Interviewer: The target is a DUF6545 domain-containing protein from Streptomyces sp. WAC 06725: MGPVEPLPRLPAAAPLWDALRRATPQIVLPTRPPWWDIDLRLTRRLAEINDGRLALRSYTDARITEAAWREGHRHGLKDDELAAVVEAARLKAAAAAKISGARPVSPLSAAPEAGGGADGASELAWLCRIAYAFVHSPVVEGVQPATGTAPSSEGARTT

The starting design is a 63-residue minibinder: MKKYLTFREAELLMIKYFETYDSVDEAVEELKKYFKQLPTEENYKRILRYLKVFAKYWKEVNQ

A model of the two together, with the target as the first chain:
Amino acid sequence: MGPVEPLPRLPAAAPLWDALRRATPQIVLPTRPPWWDIDLRLTRRLAEINDGRLALRSYTDARITEAAWREGHRHGLKDDELAAVVEAARLKAAAAAKISGARPVSPLSAAPEAGGGADGASELAWLCRIAYAFVHSPVVEGVQPATGTAPSSEGARTT
Amino acid sequence: MKKYLTFREAELLMIKYFETYDSVDEAVEELKKYFKQLPTEENYKRILRYLKVFAKYWKEVNQ
Repeated sequence: MGPVEPLPRLPAAAPLWDALRRATPQIVLPTRPPWWDIDLRLTRRLAEINDGRLALRSYTDARITEAAWREGHRHGLKDDELAAVVEAARLKAAAAAKISGARPVSPLSAAPEAGGGADGASELAWLCRIAYAFVHSPVVEGVQPATGTAPSSEGARTT
Repeated sequence: MKKYLTFREAELLMIKYFETYDSVDEAVEELKKYFKQLPTEENYKRILRYLKVFAKYWKEVNQ
């Protein structure tokens, strides 16, 4: 009965991590950290999220990210908050496309993502902002493609 | 296309280095040399931060 369990201090990022793991299961790192090494557990979860963001670049629909930018701007979002909403929208649509069996539209993007900063605390804050938008943002949800209408994905998030 | 290194690839390489070199500290210095060749400063900084945490764990469990 190992105490291998979720990181208590990263619950905000867990929904994002889980969505990325389902779409790109290869992001799960091979070494299982011991329960007592909180720093390693947190750092690995952030690393897995970033690998998932990278893996989903091939499924990115620029129309979704442009729509998220426009809608976020129209809602008064700026700077890091807008960037987080755009990234969350990109990831949600790309994950859905990959799960539905869409073909990748391009190789990995050459442009790296800016943000997060150089230290672990800044990175955590950035990824948590993305995760919050991923779960809660009406802009993110509103730009997802309807079932069977998107050229690159099947976003089955309509009620 | 630049060779962006995933954390999964980096961890596998770290394990190989830690098993090959006589000490974790020696392996870390060689890994830093390798990671300096990564295509972006962001890729390098993120992997280097991970390397520090993973090396500490490795020492506690294996050395």

Where do they meet?

Designer: The binder's first and third helices face a helical stretch of the target from Asp39 to Leu54, flanked by the target's Val28–Pro34 loop and its Pro112–Glu123 segment. Every structure and outcome here is computed, with no affinity measured.

Interviewer: The first trial puts alanine in place of the binder's Val61, which has no stable target contact. How does binding fare?

Designer: Predicted binding is essentially unchanged. Alanine makes no stable contact either, and the starting design stays.

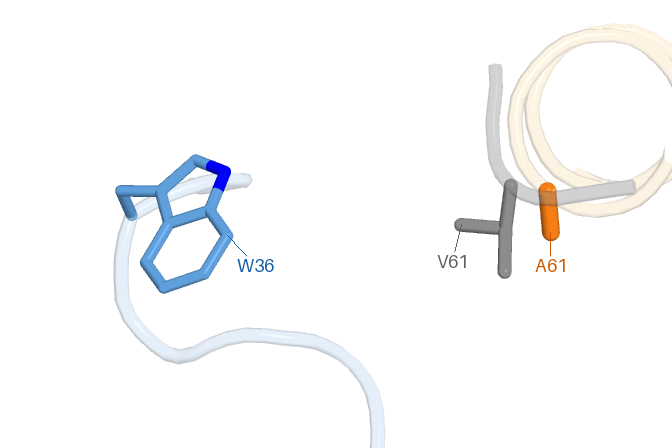
Alanine in place of Val61 near target Trp36, with the old side chain gray, the new orange and the target blue. The close-ups each come from a single predicted structure, whose polar contacts are dashed; some don't hold up in repeat predictions, and the text doesn't count them.

Interviewer: Next come glutamine in place of Arg49 and leucine in place of Phe54. The arginine forms a salt bridge with target Glu123 and contacts Ala118 through Gly120; the phenylalanine rests on target Thr31. Does affinity fall?

Designer: Yes, predicted affinity falls, and no reliable pose emerges. Losing the charge pair may contribute, but the substitutions can't be separated.

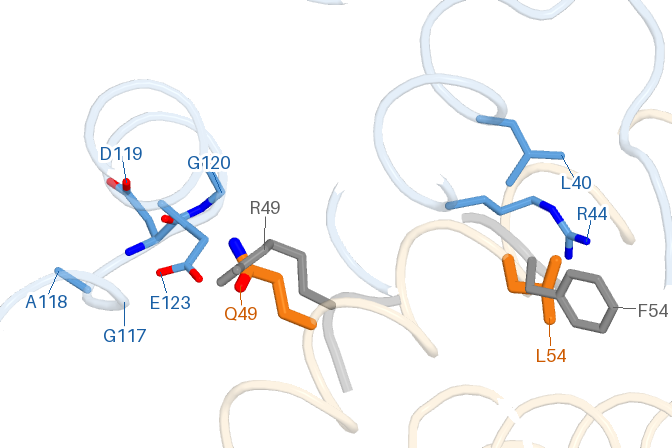
Glutamine in place of Arg49 and leucine in place of Phe54, with target Leu40, Arg44 and Glu123.

Interviewer: What does valine in place of Thr6, a loop residue against target Asp51, do to the complex?

Designer: Nothing notable to its predicted strength. Valine meets target Leu54 and hydrogen-bonds to Asp51 through its backbone, but the new contacts bring no advantage, so threonine stays.

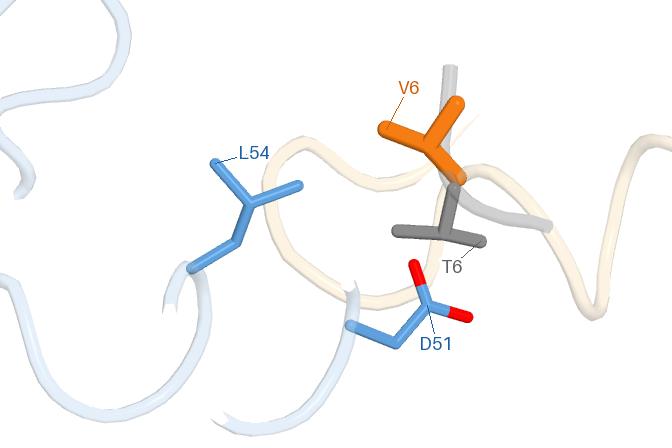
Valine in place of Thr6, with target Asp51 and Leu54.

Interviewer: Take lysine in place of Glu11 and glutamate in place of Tyr57. Glu11 pairs with target Arg44 and hydrogen-bonds to Thr31; Tyr57 lies against target Thr31, Pro34 and Leu40. Does the binder hold differently?

Designer: It is predicted to hold far less well, with no dependable pose. Lysine would bring positive charge near target Arg44, and glutamate would put charge on a largely nonpolar patch. Either could be costly.

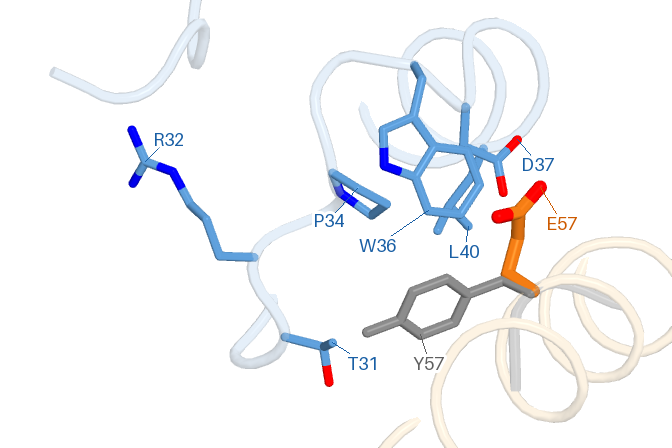
Glutamate in place of Tyr57, overlaid on the earlier pose, with target Pro34, Asp37 and Leu40.

Interviewer: Now glycine in place of Phe7, which touches target Ala47, Asn50 and Asp51, and glutamine in place of Tyr50, which contacts target Thr43 and hydrogen-bonds to Arg44. What is the outcome?

Designer: Improved predicted binding, making this the best design so far. Gly7 keeps the backbone hydrogen bond to target Asp51, Gln50 touches Thr43, and the binder's Arg46 now reaches target Asn50. Removing bulk may let the helices settle better, though neither substitution earns the credit alone.

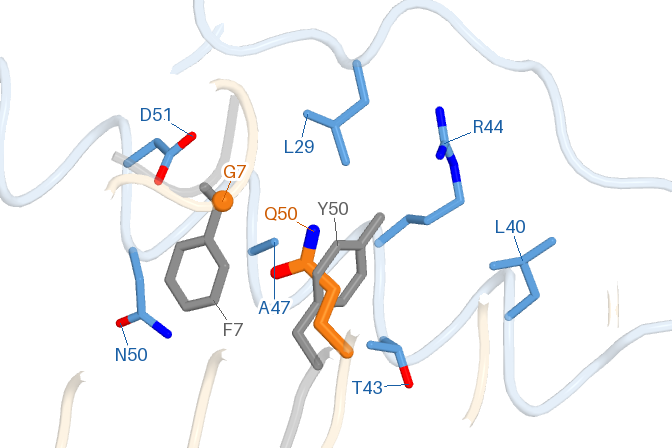
Glycine in place of Phe7 and glutamine in place of Tyr50, with target Thr43, Ala47 and Asp51.

Interviewer: On that design, try histidine in place of Leu12, tyrosine in place of Arg49, phenylalanine in place of Tyr57 and serine in place of Glu60. Here Leu12 grazes target Pro30 and Arg49 grazes Thr43, while Tyr57 covers its usual patch and Glu60 sits near the like-charged target Asp37. Is affinity reduced?

Designer: Yes, in the prediction. Tyr49 leans on target Thr43, Phe57 keeps Pro34 and Leu40 but loses Thr31, and His12 and Ser60 make no lasting contact. Any relief from charge repulsion seems outweighed.

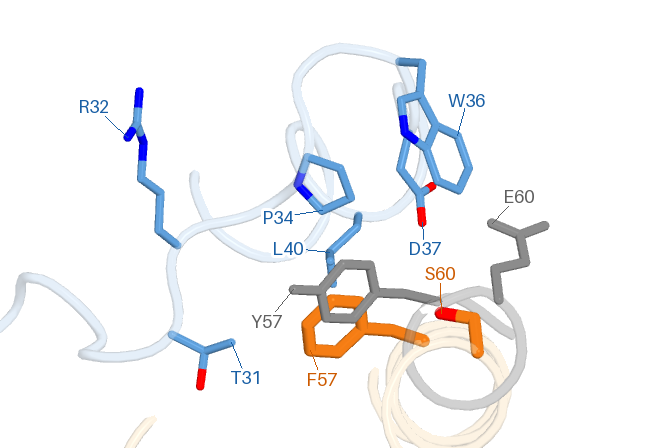
Phenylalanine in place of Tyr57 and serine in place of Glu60, with target Thr31, Pro34, Asp37 and Leu40.

Interviewer: Consider lysine in place of Arg8, aspartate in place of Glu11, tyrosine in place of Arg46 and alanine in place of Val53. In order, the old residues bond to target Val28 and Asp51, pair with Arg44, pair with Glu123, and nestle against Asp39, Leu40 and Thr43. What happens to the complex?

Designer: It is predicted to weaken greatly, with no convincing pose. Lysine and aspartate preserve charge but alter reach, and tyrosine can't form a salt bridge. Several polar links may fail together.

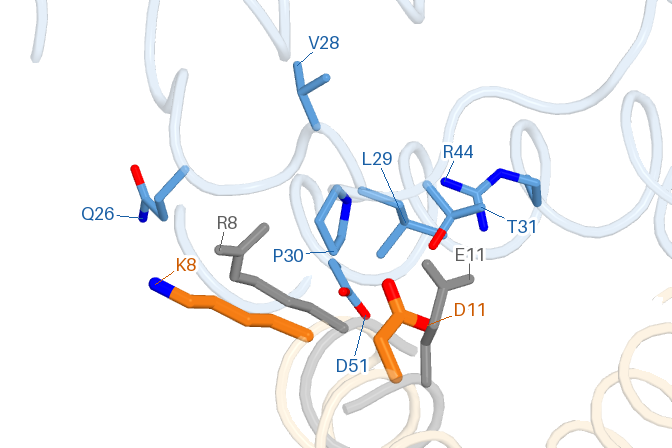
Lysine in place of Arg8 and aspartate in place of Glu11, overlaid on the earlier pose, with target Val28, Thr31 and Arg44.

Interviewer: With tyrosine in place of Asn43, which has no regular target contact, does the hold change?

Designer: The modelled hold is much weaker. Tyrosine gains a contact with target Pro112, which doesn't explain the loss.

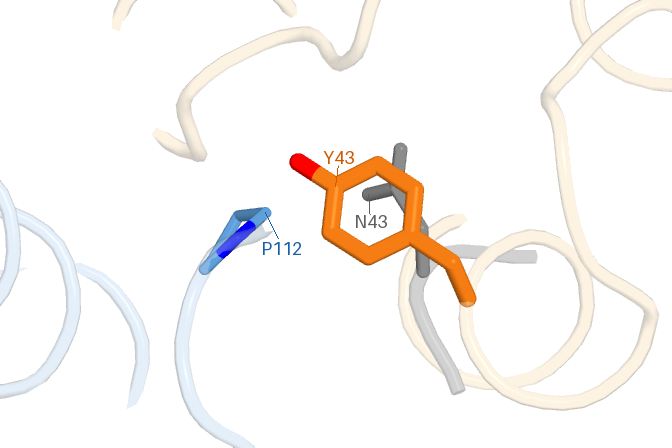
Tyrosine in place of Asn43, with target Pro112.

Interviewer: How about valine in place of Arg8, which hydrogen-bonds to the backbone of target Val28, with tyrosine in place of Phe54, which touches target Thr31?

Designer: Predicted binding is impaired. Val8 meets target Ile27 and Leu29 and keeps its backbone bond to Asp51, while Tyr54 shifts to target Leu40 and Arg44. The missing Val28 bond is one plausible cause.

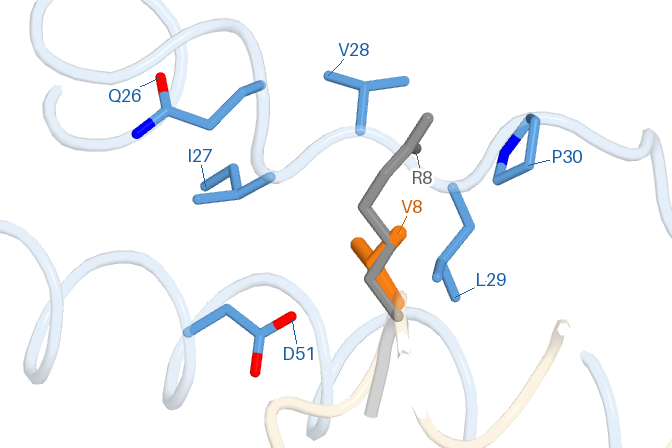
Valine in place of Arg8, with target Ile27, Val28, Leu29 and Asp51.

Interviewer: Arg46 touches target Asn50 and pairs with Glu123. Does phenylalanine in place of Arg46 lower affinity?

Designer: Yes, predicted affinity drops sharply, and the pose becomes uncertain. This single substitution points to the arginine itself, probably because a nonpolar ring can't replace its salt bridge.

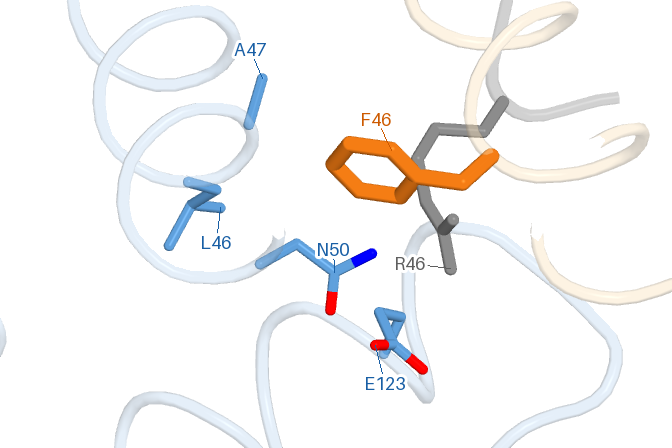
Phenylalanine in place of Arg46, with target Asn50 and Glu123.

Interviewer: What do asparagine in place of Gln50 and isoleucine in place of Val53 do? Both old residues touch target Thr43, and the valine also meets Asp39 and Leu40.

Designer: They greatly weaken the modelled complex. Asn50 only brushes target Thr43 and Ala47, while Ile53 keeps the same partners. Shorter reach at one position or crowding at the other could be responsible.

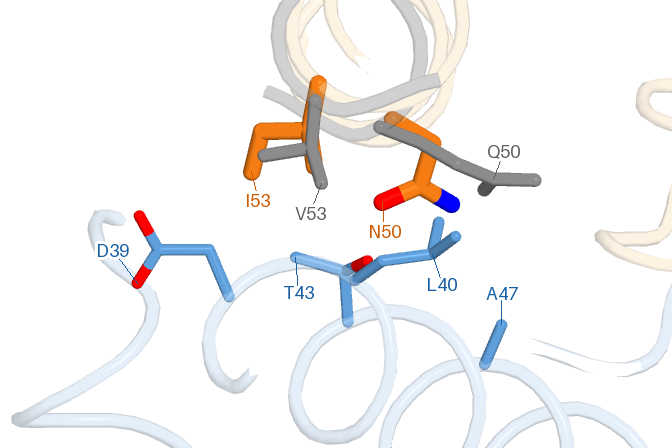
Isoleucine in place of Val53 and asparagine in place of Gln50, with target Asp39, Leu40, Thr43 and Ala47.

Interviewer: Next are tyrosine in place of Glu11, phenylalanine in place of Gln50, alanine in place of Val53 and histidine in place of Lys56. Glu11 bonds to target Thr31 and Arg44, Gln50 and Val53 sit around Thr43, and Lys56 has no steady partner. Is the hold different?

Designer: It is predicted to hold better, and this becomes the best design so far. Tyr11 lies along target Leu29, Pro30 and Thr31, and Phe50 spans Leu29, Leu40, Thr43, Arg44 and Ala47. Ala53 keeps valine's partners, while His56 has none. Broader aromatic packing may more than repay the lost salt bridge, though no substitution is isolated.

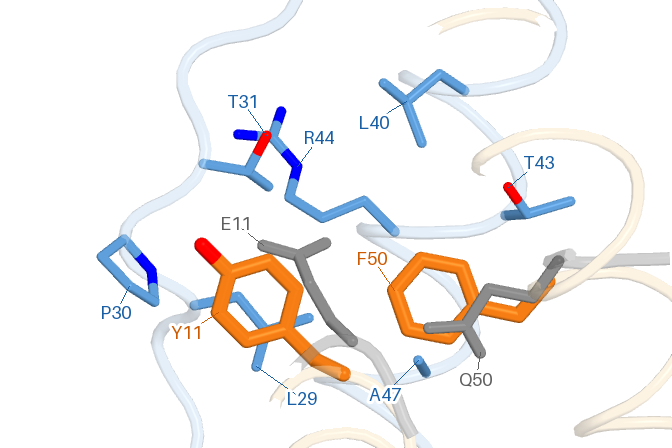
Phenylalanine in place of Gln50 and tyrosine in place of Glu11, with target Leu29, Pro30, Thr43 and Arg44.

Interviewer: From there, how would you characterise leucine in place of Ile47, which makes no stable contact with the target?

Designer: Predicted binding improves, so leucine joins the best design so far. It makes no stable contact either, but the binder's Tyr11 gains hydrogen bonds to target Arg44 and the Pro30 backbone, while some packing on Thr31 and Leu40 goes. The effect is presumably indirect, perhaps through repacking within the binder.

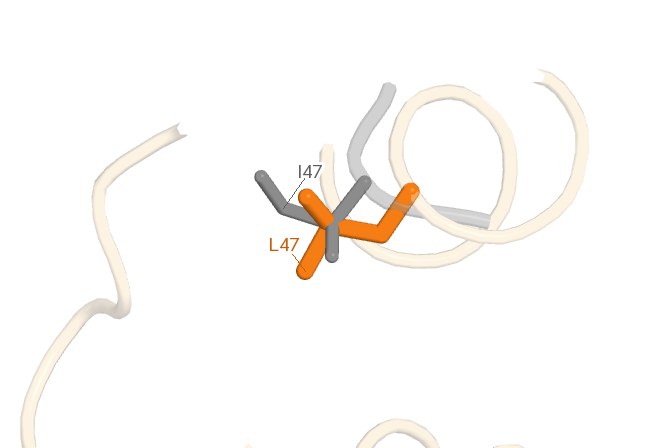
Leucine in place of Ile47, with no target residue near enough to draw.

Interviewer: Does affinity drop with glutamine in place of Lys45, which lacks a target partner, and tyrosine in place of Phe50, now against target Leu29, Thr43, Arg44 and Ala47?

Designer: No, predicted affinity is about level, and neither is kept. Tyr50 hydrogen-bonds to target Glu123, but the binder's Tyr11 loses both hydrogen bonds, and Gln45 finds no partner. Gains and losses may cancel.

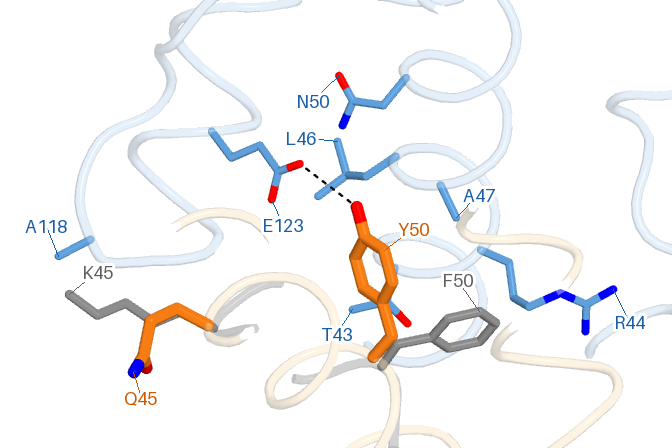
Tyrosine in place of Phe50 and glutamine in place of Lys45, with target Thr43, Ala47 and Glu123.

Interviewer: Take glutamate in place of Tyr11, phenylalanine in place of Lys45, asparagine in place of Arg46 and valine in place of Ala53. Tyr11 bonds to target Pro30 and Arg44, Lys45 is free, Arg46 pairs with Glu123, and Ala53 touches Asp39 and Thr43. What becomes of the complex?

Designer: It is much weaker in the prediction, without a trustworthy pose. Glu11 and Val53 were accommodated earlier, so losing Arg46 is a natural suspect, though not isolated here.

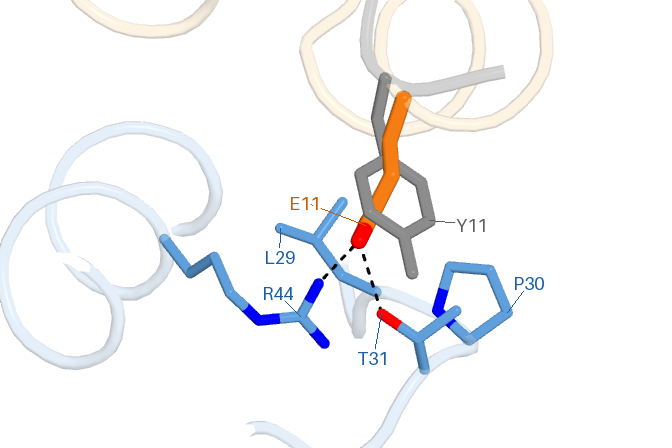
Glutamate in place of Tyr11, with target Leu29, Pro30, Thr31 and Arg44.

Interviewer: Suppose we put lysine in place of Arg49, arginine in place of Phe50, lysine in place of Ala53 and arginine in place of Tyr57. Arg49 pairs with target Glu123, and the others cover the surface around Thr43 and Pro34. Does the hold change?

Designer: The predicted hold is far poorer, and no pose is reliable. Long, positive side chains probably suit those packing positions badly, especially beside target Arg44.

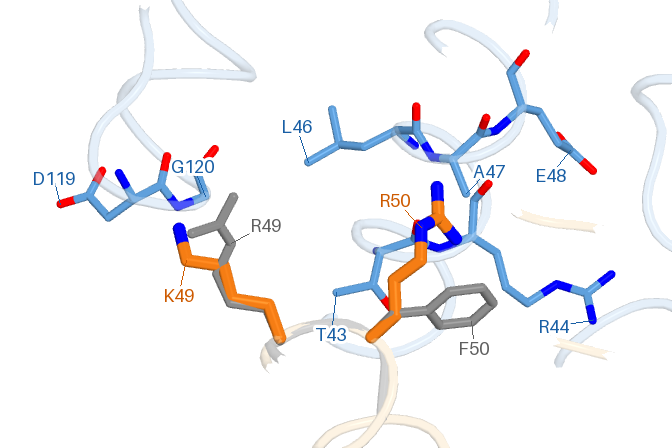
Arginine in place of Phe50 and lysine in place of Arg49, overlaid on the earlier pose, with target Thr43, Arg44 and Asp119.

Interviewer: Which design comes out best overall?

Designer: The one carrying Gly7, Tyr11, Leu47, Phe50, Ala53 and His56, predicted to bind far better than the start, with a confidently modelled interface: MKKYLTGREAYLLMIKYFETYDSVDEAVEELKKYFKQLPTEENYKRLLRFLKAFAHYWKEVNQ

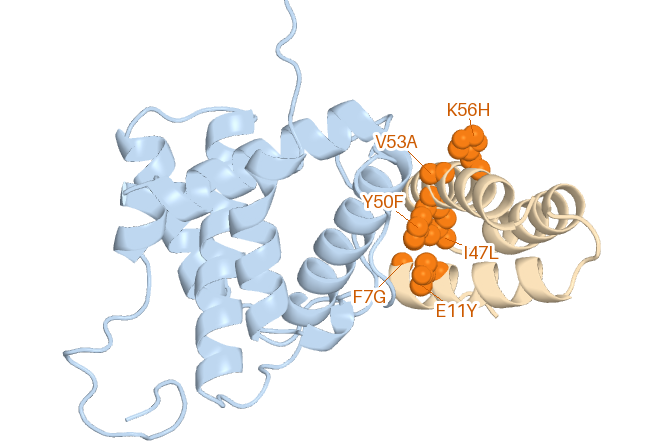
The final complex, with the target pale blue, the binder pale orange and the changed side chains as orange spheres.

Interviewer: What does this target want from a binder?

Designer: The predictions favor an aromatic center with polar anchors. The binder's Phe50 covers the target around Thr43 and Ala47, Tyr11 links Pro30 to Arg44, and Phe54 and Tyr57 cover Leu40, with Tyr57 also reaching Pro34. Small residues at binder positions 7 and 53 accompany that arrangement, and leucine at 47 seems to support it indirectly.

They also favor arginine at 46 facing target Glu123, the best-supported anchor. Arg49, beside the same glutamate, and Arg8, bonded to the target's Val28 backbone, look worth keeping, though they were only changed in combinations. The predictions argue against a ring at binder position 43 or 46 and, less directly, against charge at 50, 53 and 57.